The target was the bacterial transcriptional regulator MraZ.

Target sequence: MSRFLGEYDVPVDAKGRIFIPAEVRRKLQPEDGDTLVVSRGLDGCLTAHPQRAWAAITEKIMRLSQTDQKVRLFYRVTLSQAHEVRLDRQGRATIPRKLLERAGIGDRMIVIGALDKLEFWNPKSWTAYLEQAESTLEEVAESLDL

Starting binder sequence: SEEADLRALADYAVARAFASGSDYQEVFLRWLAARGLEPTGEYLSIFMDALDEYEEIYERLARQ

In silico complex, binder last:
Amino acid sequence: MSRFLGEYDVPVDAKGRIFIPAEVRRKLQPEDGDTLVVSRGLDGCLTAHPQRAWAAITEKIMRLSQTDQKVRLFYRVTLSQAHEVRLDRQGRATIPRKLLERAGIGDRMIVIGALDKLEFWNPKSWTAYLEQAESTLEEVAESLDL
Amino acid sequence: SEEADLRALADYAVARAFASGSDYQEVFLRWLAARGLEPTGEYLSIFMDALDEYEEIYERLARQ
């Protein structure tokens, strides 16, 4: 399974085309093929999951009670906005502009490795998130027994 | 024009990269760095269009 790491500042063109960073491409596994499932993430970013990681998420959702309103909210938002995005042989991907716009992403984005997935962020939003998060990192790590 | 000149340079860079098997993201970044330019969406669009056109030509020739 892929274990994505790192932070990358990449350009996005008007059609939503990007180059996936070489360091990220090296972590992609043959078993996941050439597809990423891009959807809305938490905290206003987008997430991009390889196929096996996405399948694991969908299996969890299928096991949840459909009568729980929180479950319905989650899967409707997540699944209705999920798009399969192919990487070509050169590492190019085209992300729907509507999805980028929902995340406030213009002509640049920050790509974050988040272990089993990538996250795509508006650069200002990411900077703001980091500034707040860094002030509490040690306390959070201790509370998670890390 | 500036854009037309930049597109012509991108066409050349793509052609050389295709022949050598170079990584196109690396070529894109070097292409801009050689000119003191920051990687923007506009420059990416120019490079991506050059790359798409070159691939189409190459695939047609390969079918001949």

All structures and changes in binding described here were computed, and none was measured.

The first design combined Q25D, L44F, F47S and E59N. Binder Q25 (helix 2) had touched target F19 and hydrogen-bonded to target R25 and the A22 backbone. In helix 3, L44 had packed against target P11, V12, D13 and F19, F47 had met F19, and E59 had no regular partner. The design was predicted to bind far worse than the parent sequence, here the starting binder. No reliable pose emerged, possibly because several contacts around F19 changed together.

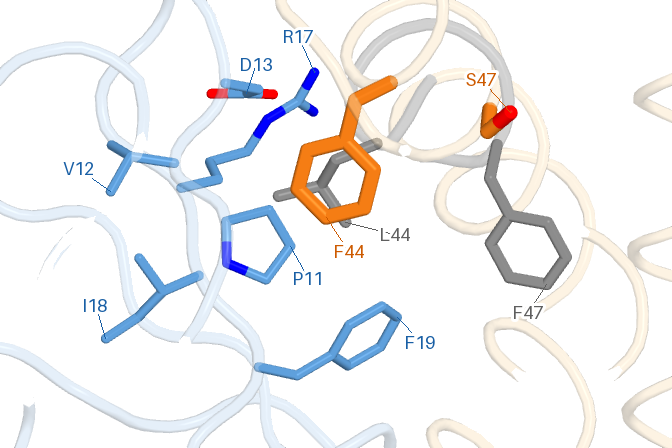
L44F and F47S near target P11, V12, D13 and F19, with old side chains gray, new ones orange and target residues blue. In every panel, a dashed line is a polar contact in that particular model; the text goes by what most predictions agree on, which may be fewer bonds.

P39Y and L44W put aromatic side chains in place of that leucine and a loop proline, which had touched target P11 and made a backbone hydrogen bond to target R108. Predicted binding was much worse, and the binder could not be placed with confidence. The large rings may have crowded the surface around P11.

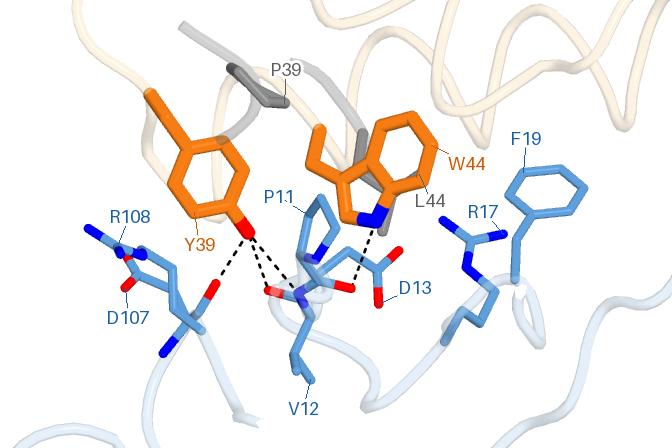
L44W and P39Y beside target P11, V12, D13, F19 and R108.

In helix 3, S45V altered a contact with target D13, and D52S replaced an aspartate that had formed salt bridges with target R17 and R92. This pair was predicted to bind far worse. V45 still met D13, but S52 only grazed R17. Losing the negative charge between the arginines was the likely cost, apparently not repaid by new bonds from binder Y24 to target Q90 and binder D49 to target K15.

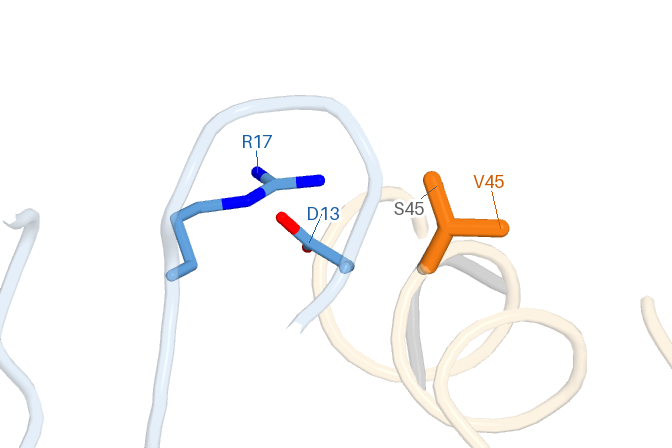
S45V with target D13 and R17.

The next design carried L44D, F47L, L51V and E55D. Besides the residues on target F19, these edits affected binder L51, which had rested on target R92, and E55, which had paired with R92 and hydrogen-bonded to target Q90. It was predicted to bind much worse and had no dependable pose. A charge in a largely nonpolar contact at position 44 was one plausible cause.

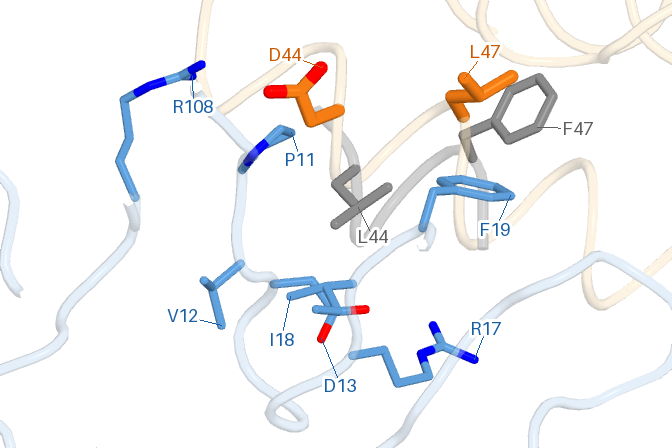
L44D and F47L near target P11, V12, D13 and F19.

M48W, D49Q, L51W and E55Y remodelled the middle of helix 3. Binder M48 had lain across target R17, I18, F19 and R92, D49 had paired with R17, and L51 and E55 had contacted R92. The prediction was for far worse binding, with no settled position on the target. Added bulk and the removal of acids facing the arginines could both have contributed.

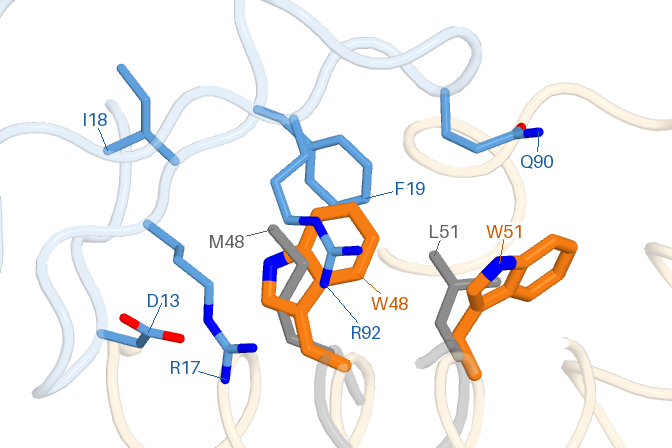
M48W and L51W with target R17, I18, F19, Q90 and R92.

L51F enlarged the leucine on target R92, while E59S changed a residue without a lasting target contact. The design was predicted to bind worse. F51 reached target F19 as well as R92, and S59 remained free, but binder E55 now lay near target D88. Repulsion between those acids may have outweighed the extra packing.

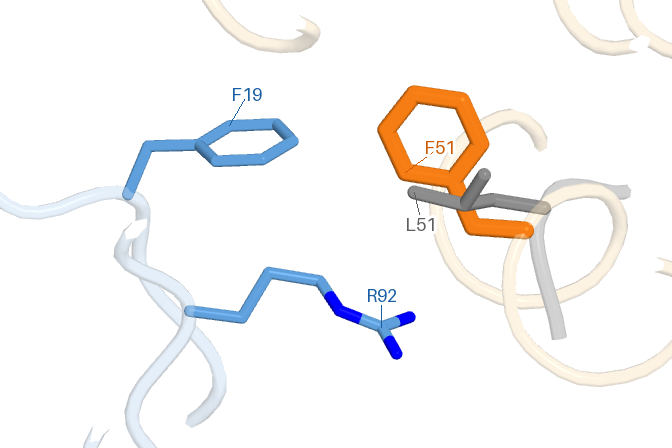
L51F against target F19 and R92.

G41F and F47Y followed. Binder G41, in helix 3, had only brushed target P11, V12, D13 and D107, and F47 had packed on target F19. Binding was predicted to be far worse, and no convincing complex formed. The glycine may have allowed a close approach that a ring obstructed, although the hydroxyl added at position 47 could also have mattered.

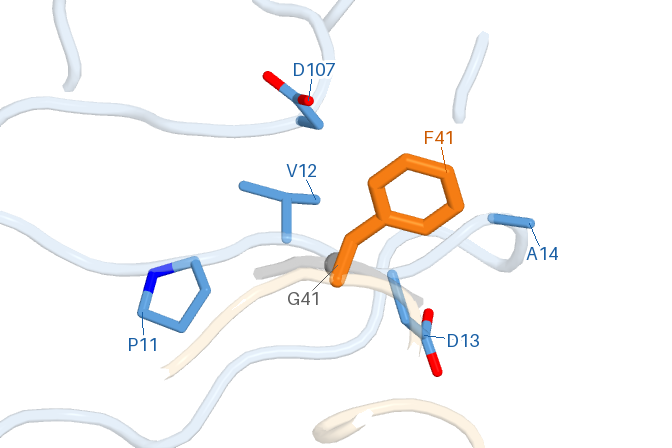
G41F beside target P11, V12, D13 and D107.

Y24W, F28N, L44V and L51N spanned helices 2 and 3. Binder Y24 had touched target F19 and Q90, F28 and L44 had both covered target P11 and F19, and L51 had met target R92. This design was predicted to bind much worse, with its placement unresolved. Smaller or polar side chains probably thinned the hydrophobic face, though no edit could be singled out.

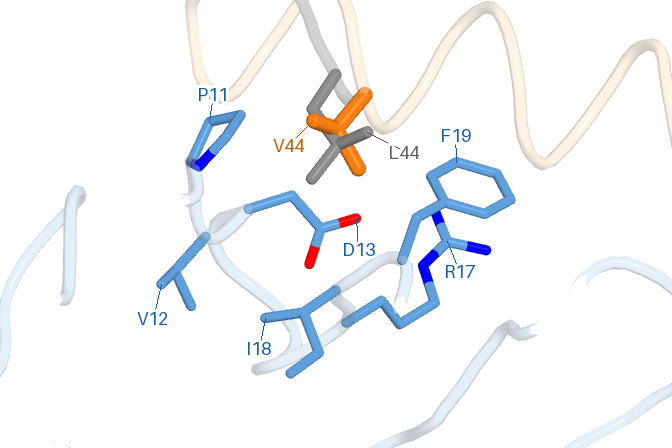
L44V near target P11, V12, D13 and F19.

Another design joined F28Y, T40D, D49E and E55G. Binder F28 had packed on target P11 and F19, and loop residue T40 had skimmed target P11, D107 and R108. D49 and E55 had paired with target R17 and R92, respectively. Far worse binding was predicted, without a trustworthy pose. Glycine at position 55 removed an acid and may also have loosened helix 3.

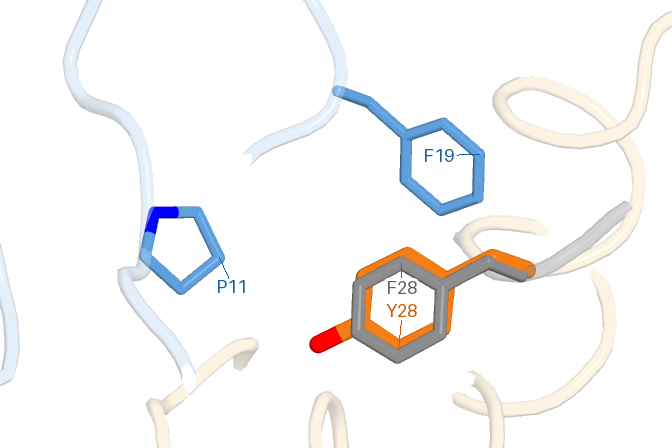
F28Y with target P11 and F19.

Q25M, F28S, F47E and E55A replaced binder Q25, F28 and F47, all of which had touched target F19, along with the glutamate paired with target R92. The combination was predicted to bind far worse. It found no clear binding position, perhaps because polar groups had replaced aromatic rings around F19.

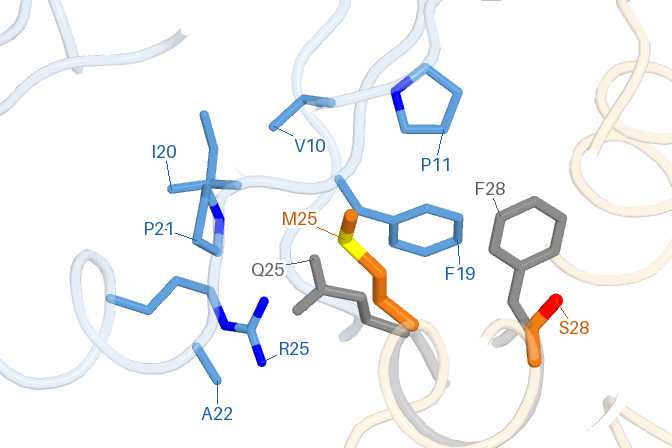
Q25M and F28S near target P11, F19, A22 and R25.

Q25E charged the glutamine that had hydrogen-bonded to target R25 and the A22 backbone, and E42R reversed a helix 3 charge with no consistent target partner. The design was predicted to bind better and became the parent sequence. Binder E25 kept the F19 and A22 contacts, added target P21 and formed a salt bridge with R25. That bridge was a likely source of the gain, although the edits were not tested separately. R42 made no lasting contact, and binder P39 lost its bond to target R108.

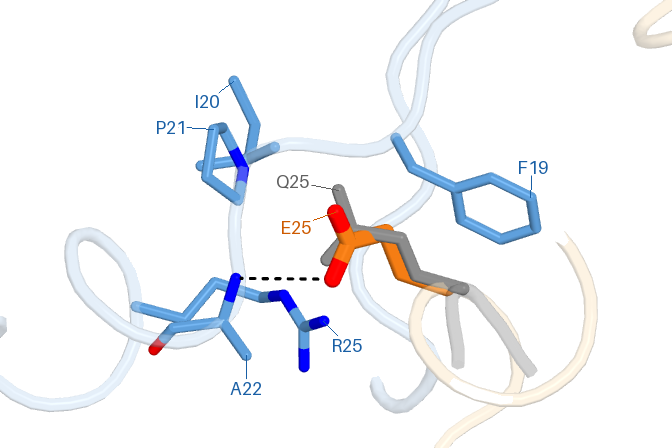
Q25E with target F19, P21, A22 and R25.

On this background, G41K lengthened the residue that had lightly touched target P11, V12, D13 and D107, and F47M replaced a ring on target F19. Predicted binding was much worse, with no reliable pose. As with G41F, a lack of room was plausible, but F47 had again changed alongside it.

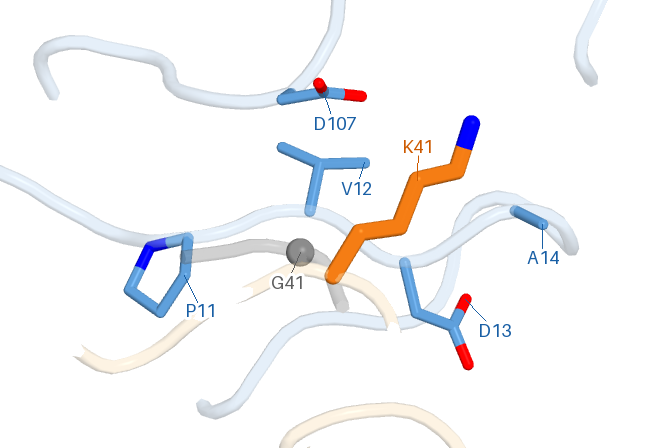
G41K beside target P11, V12, D13 and D107.

E25Y, F28M, L44Y and D49A changed the binder acids paired with target R25 and R17, as well as F28 and L44 on target P11 and F19. The design was predicted to bind far worse, and its pose shifted. Y25 packed on P11 and F19, and Y44 kept the leucine's partners while hydrogen-bonding to the P11 backbone. However, M28 and A49 disengaged, and binder F47 left F19. The new contacts apparently did not make up for the lost salt bridges and packing.

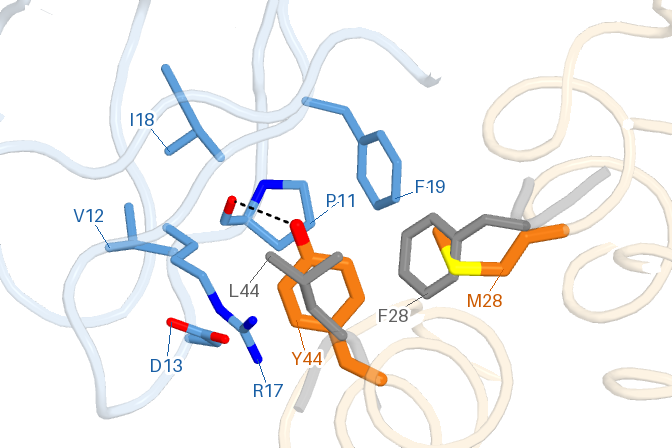
L44Y and F28M near target P11, V12, D13 and F19.

T40Y enlarged a loop residue that had grazed target P11 and D107, and L44I reshaped the leucine on target P11, V12, D13 and F19. This pair was predicted to bind worse. Y40 only brushed D107, I44 no longer reached V12, and binder S45 left D13. Isoleucine's earlier branching may have fitted less well, despite gains elsewhere such as a salt bridge from binder E59 to target R89.

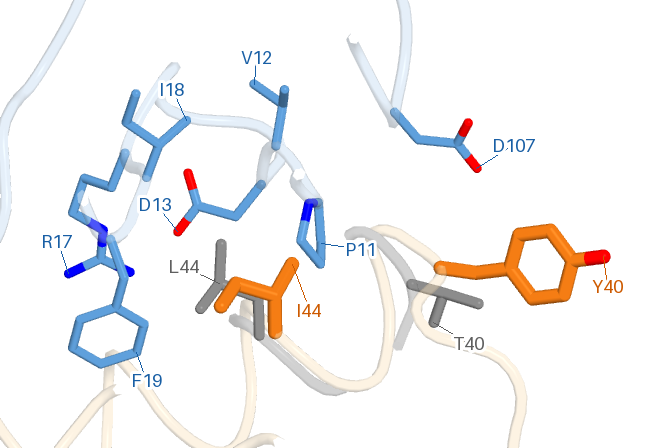
L44I and T40Y with target P11, V12, D13, F19 and D107.

F47L and E55R altered the binder's packing on target F19 and its salt bridge with target R92. The result was far worse predicted binding and an undetermined pose. An arginine facing R92 would be expected to repel it, and leucine may have been a poor substitute for the ring.

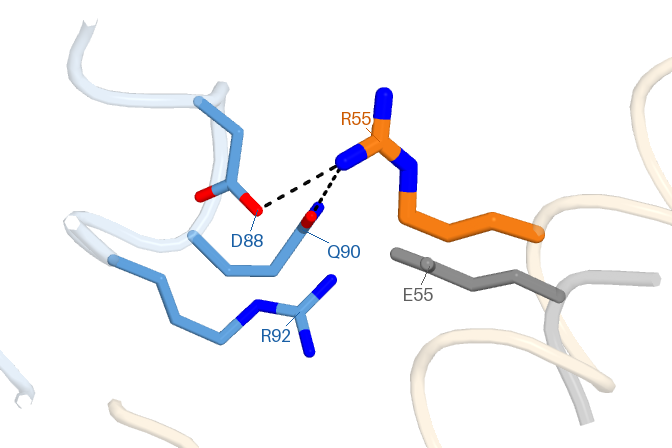
E55R near target D88, Q90 and R92.

F47M was then paired with M48R, at the methionine spanning target R17, I18, F19 and R92. This design was also predicted to bind much worse and could not be positioned reliably. A positive charge between the target arginines was probably unfavorable, though the loss of F47 could have contributed.

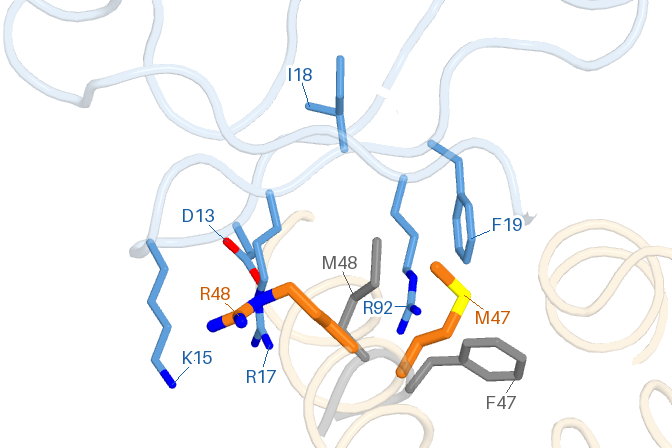
M48R and F47M, overlaid on the earlier design's pose, with target R17, I18, F19 and R92.

S20G, E25I, E38R and L61R came next. Only binder E25 had held regular target contacts, with F19, P21, A22 and R25. The design was predicted to bind better and replaced the parent sequence. I25 packed on F19 alone, G20 and R61 remained free, and R38 lay near the like-charged target R108. Binder S22 and Y24 gained backbone hydrogen bonds to target Q90, and Y24 reached target R92, while binder F28 left P11 and F19. A closer fit at Q90 may have helped, but the contacts did not clearly explain the gain.

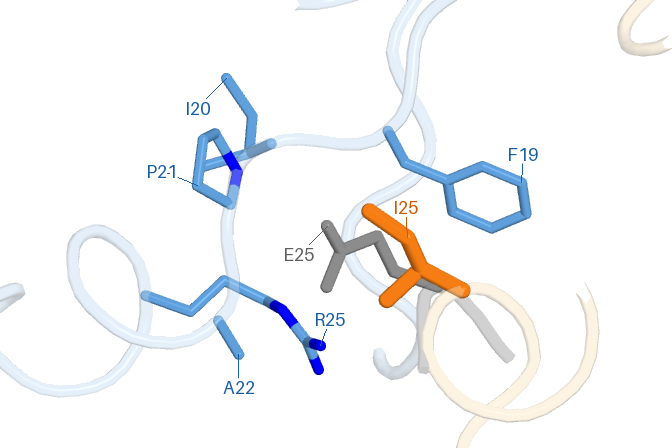
E25I with target F19, P21, A22 and R25.

S22A, T40W, S45D and D52S were made on that parent sequence. Binder S22 had bonded to target Q90, T40 had grazed target P11, S45 had touched target D13, and D52 had bridged target R17 and R92. Far worse binding was predicted, with no dependable pose. The design again lost the D52 charge and put an acid at the position facing D13, either of which could have been costly.

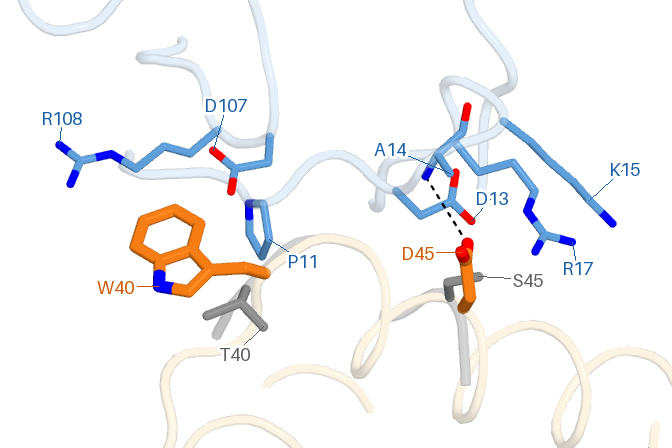
S45D and T40W near target P11, D13, R17 and D107.

The best design overall carried S20G, Q25I, E38R, E42R and L61R. It had a confidently modelled interface and was predicted to bind far better than the starting binder.

Final binder sequence: SEEADLRALADYAVARAFAGGSDYIEVFLRWLAARGLRPTGRYLSIFMDALDEYEEIYERRARQ

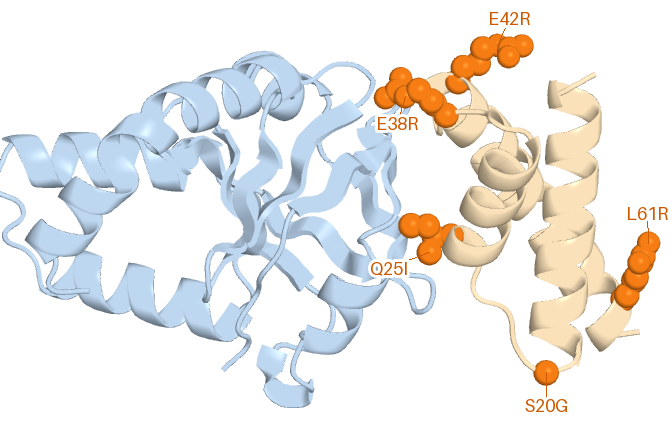
The final complex, with the target pale blue, the binder pale orange and side chains that differ from the start as orange spheres.

The predictions favored a hydrophobic patch around target F19, formed by binder Y24, I25, L44, F47 and M48, with P39 and L44 covering target P11. Every design that replaced L44, F47 or M48 fared worse, although always with other edits present. Acids were favored at the edges: binder D49 against target K15 and R17, D52 against R17 and R92, E55 against R92, and D23 against R25. Binder S22 and Y24 added backbone hydrogen bonds to target Q90, and position 25 accepted either glutamate or isoleucine in improved designs. The predictions argued against bulky residues at binder positions 40 and 41, charges at 44, 47 or 48, and removing or reversing the negative charges facing target R17 and R92.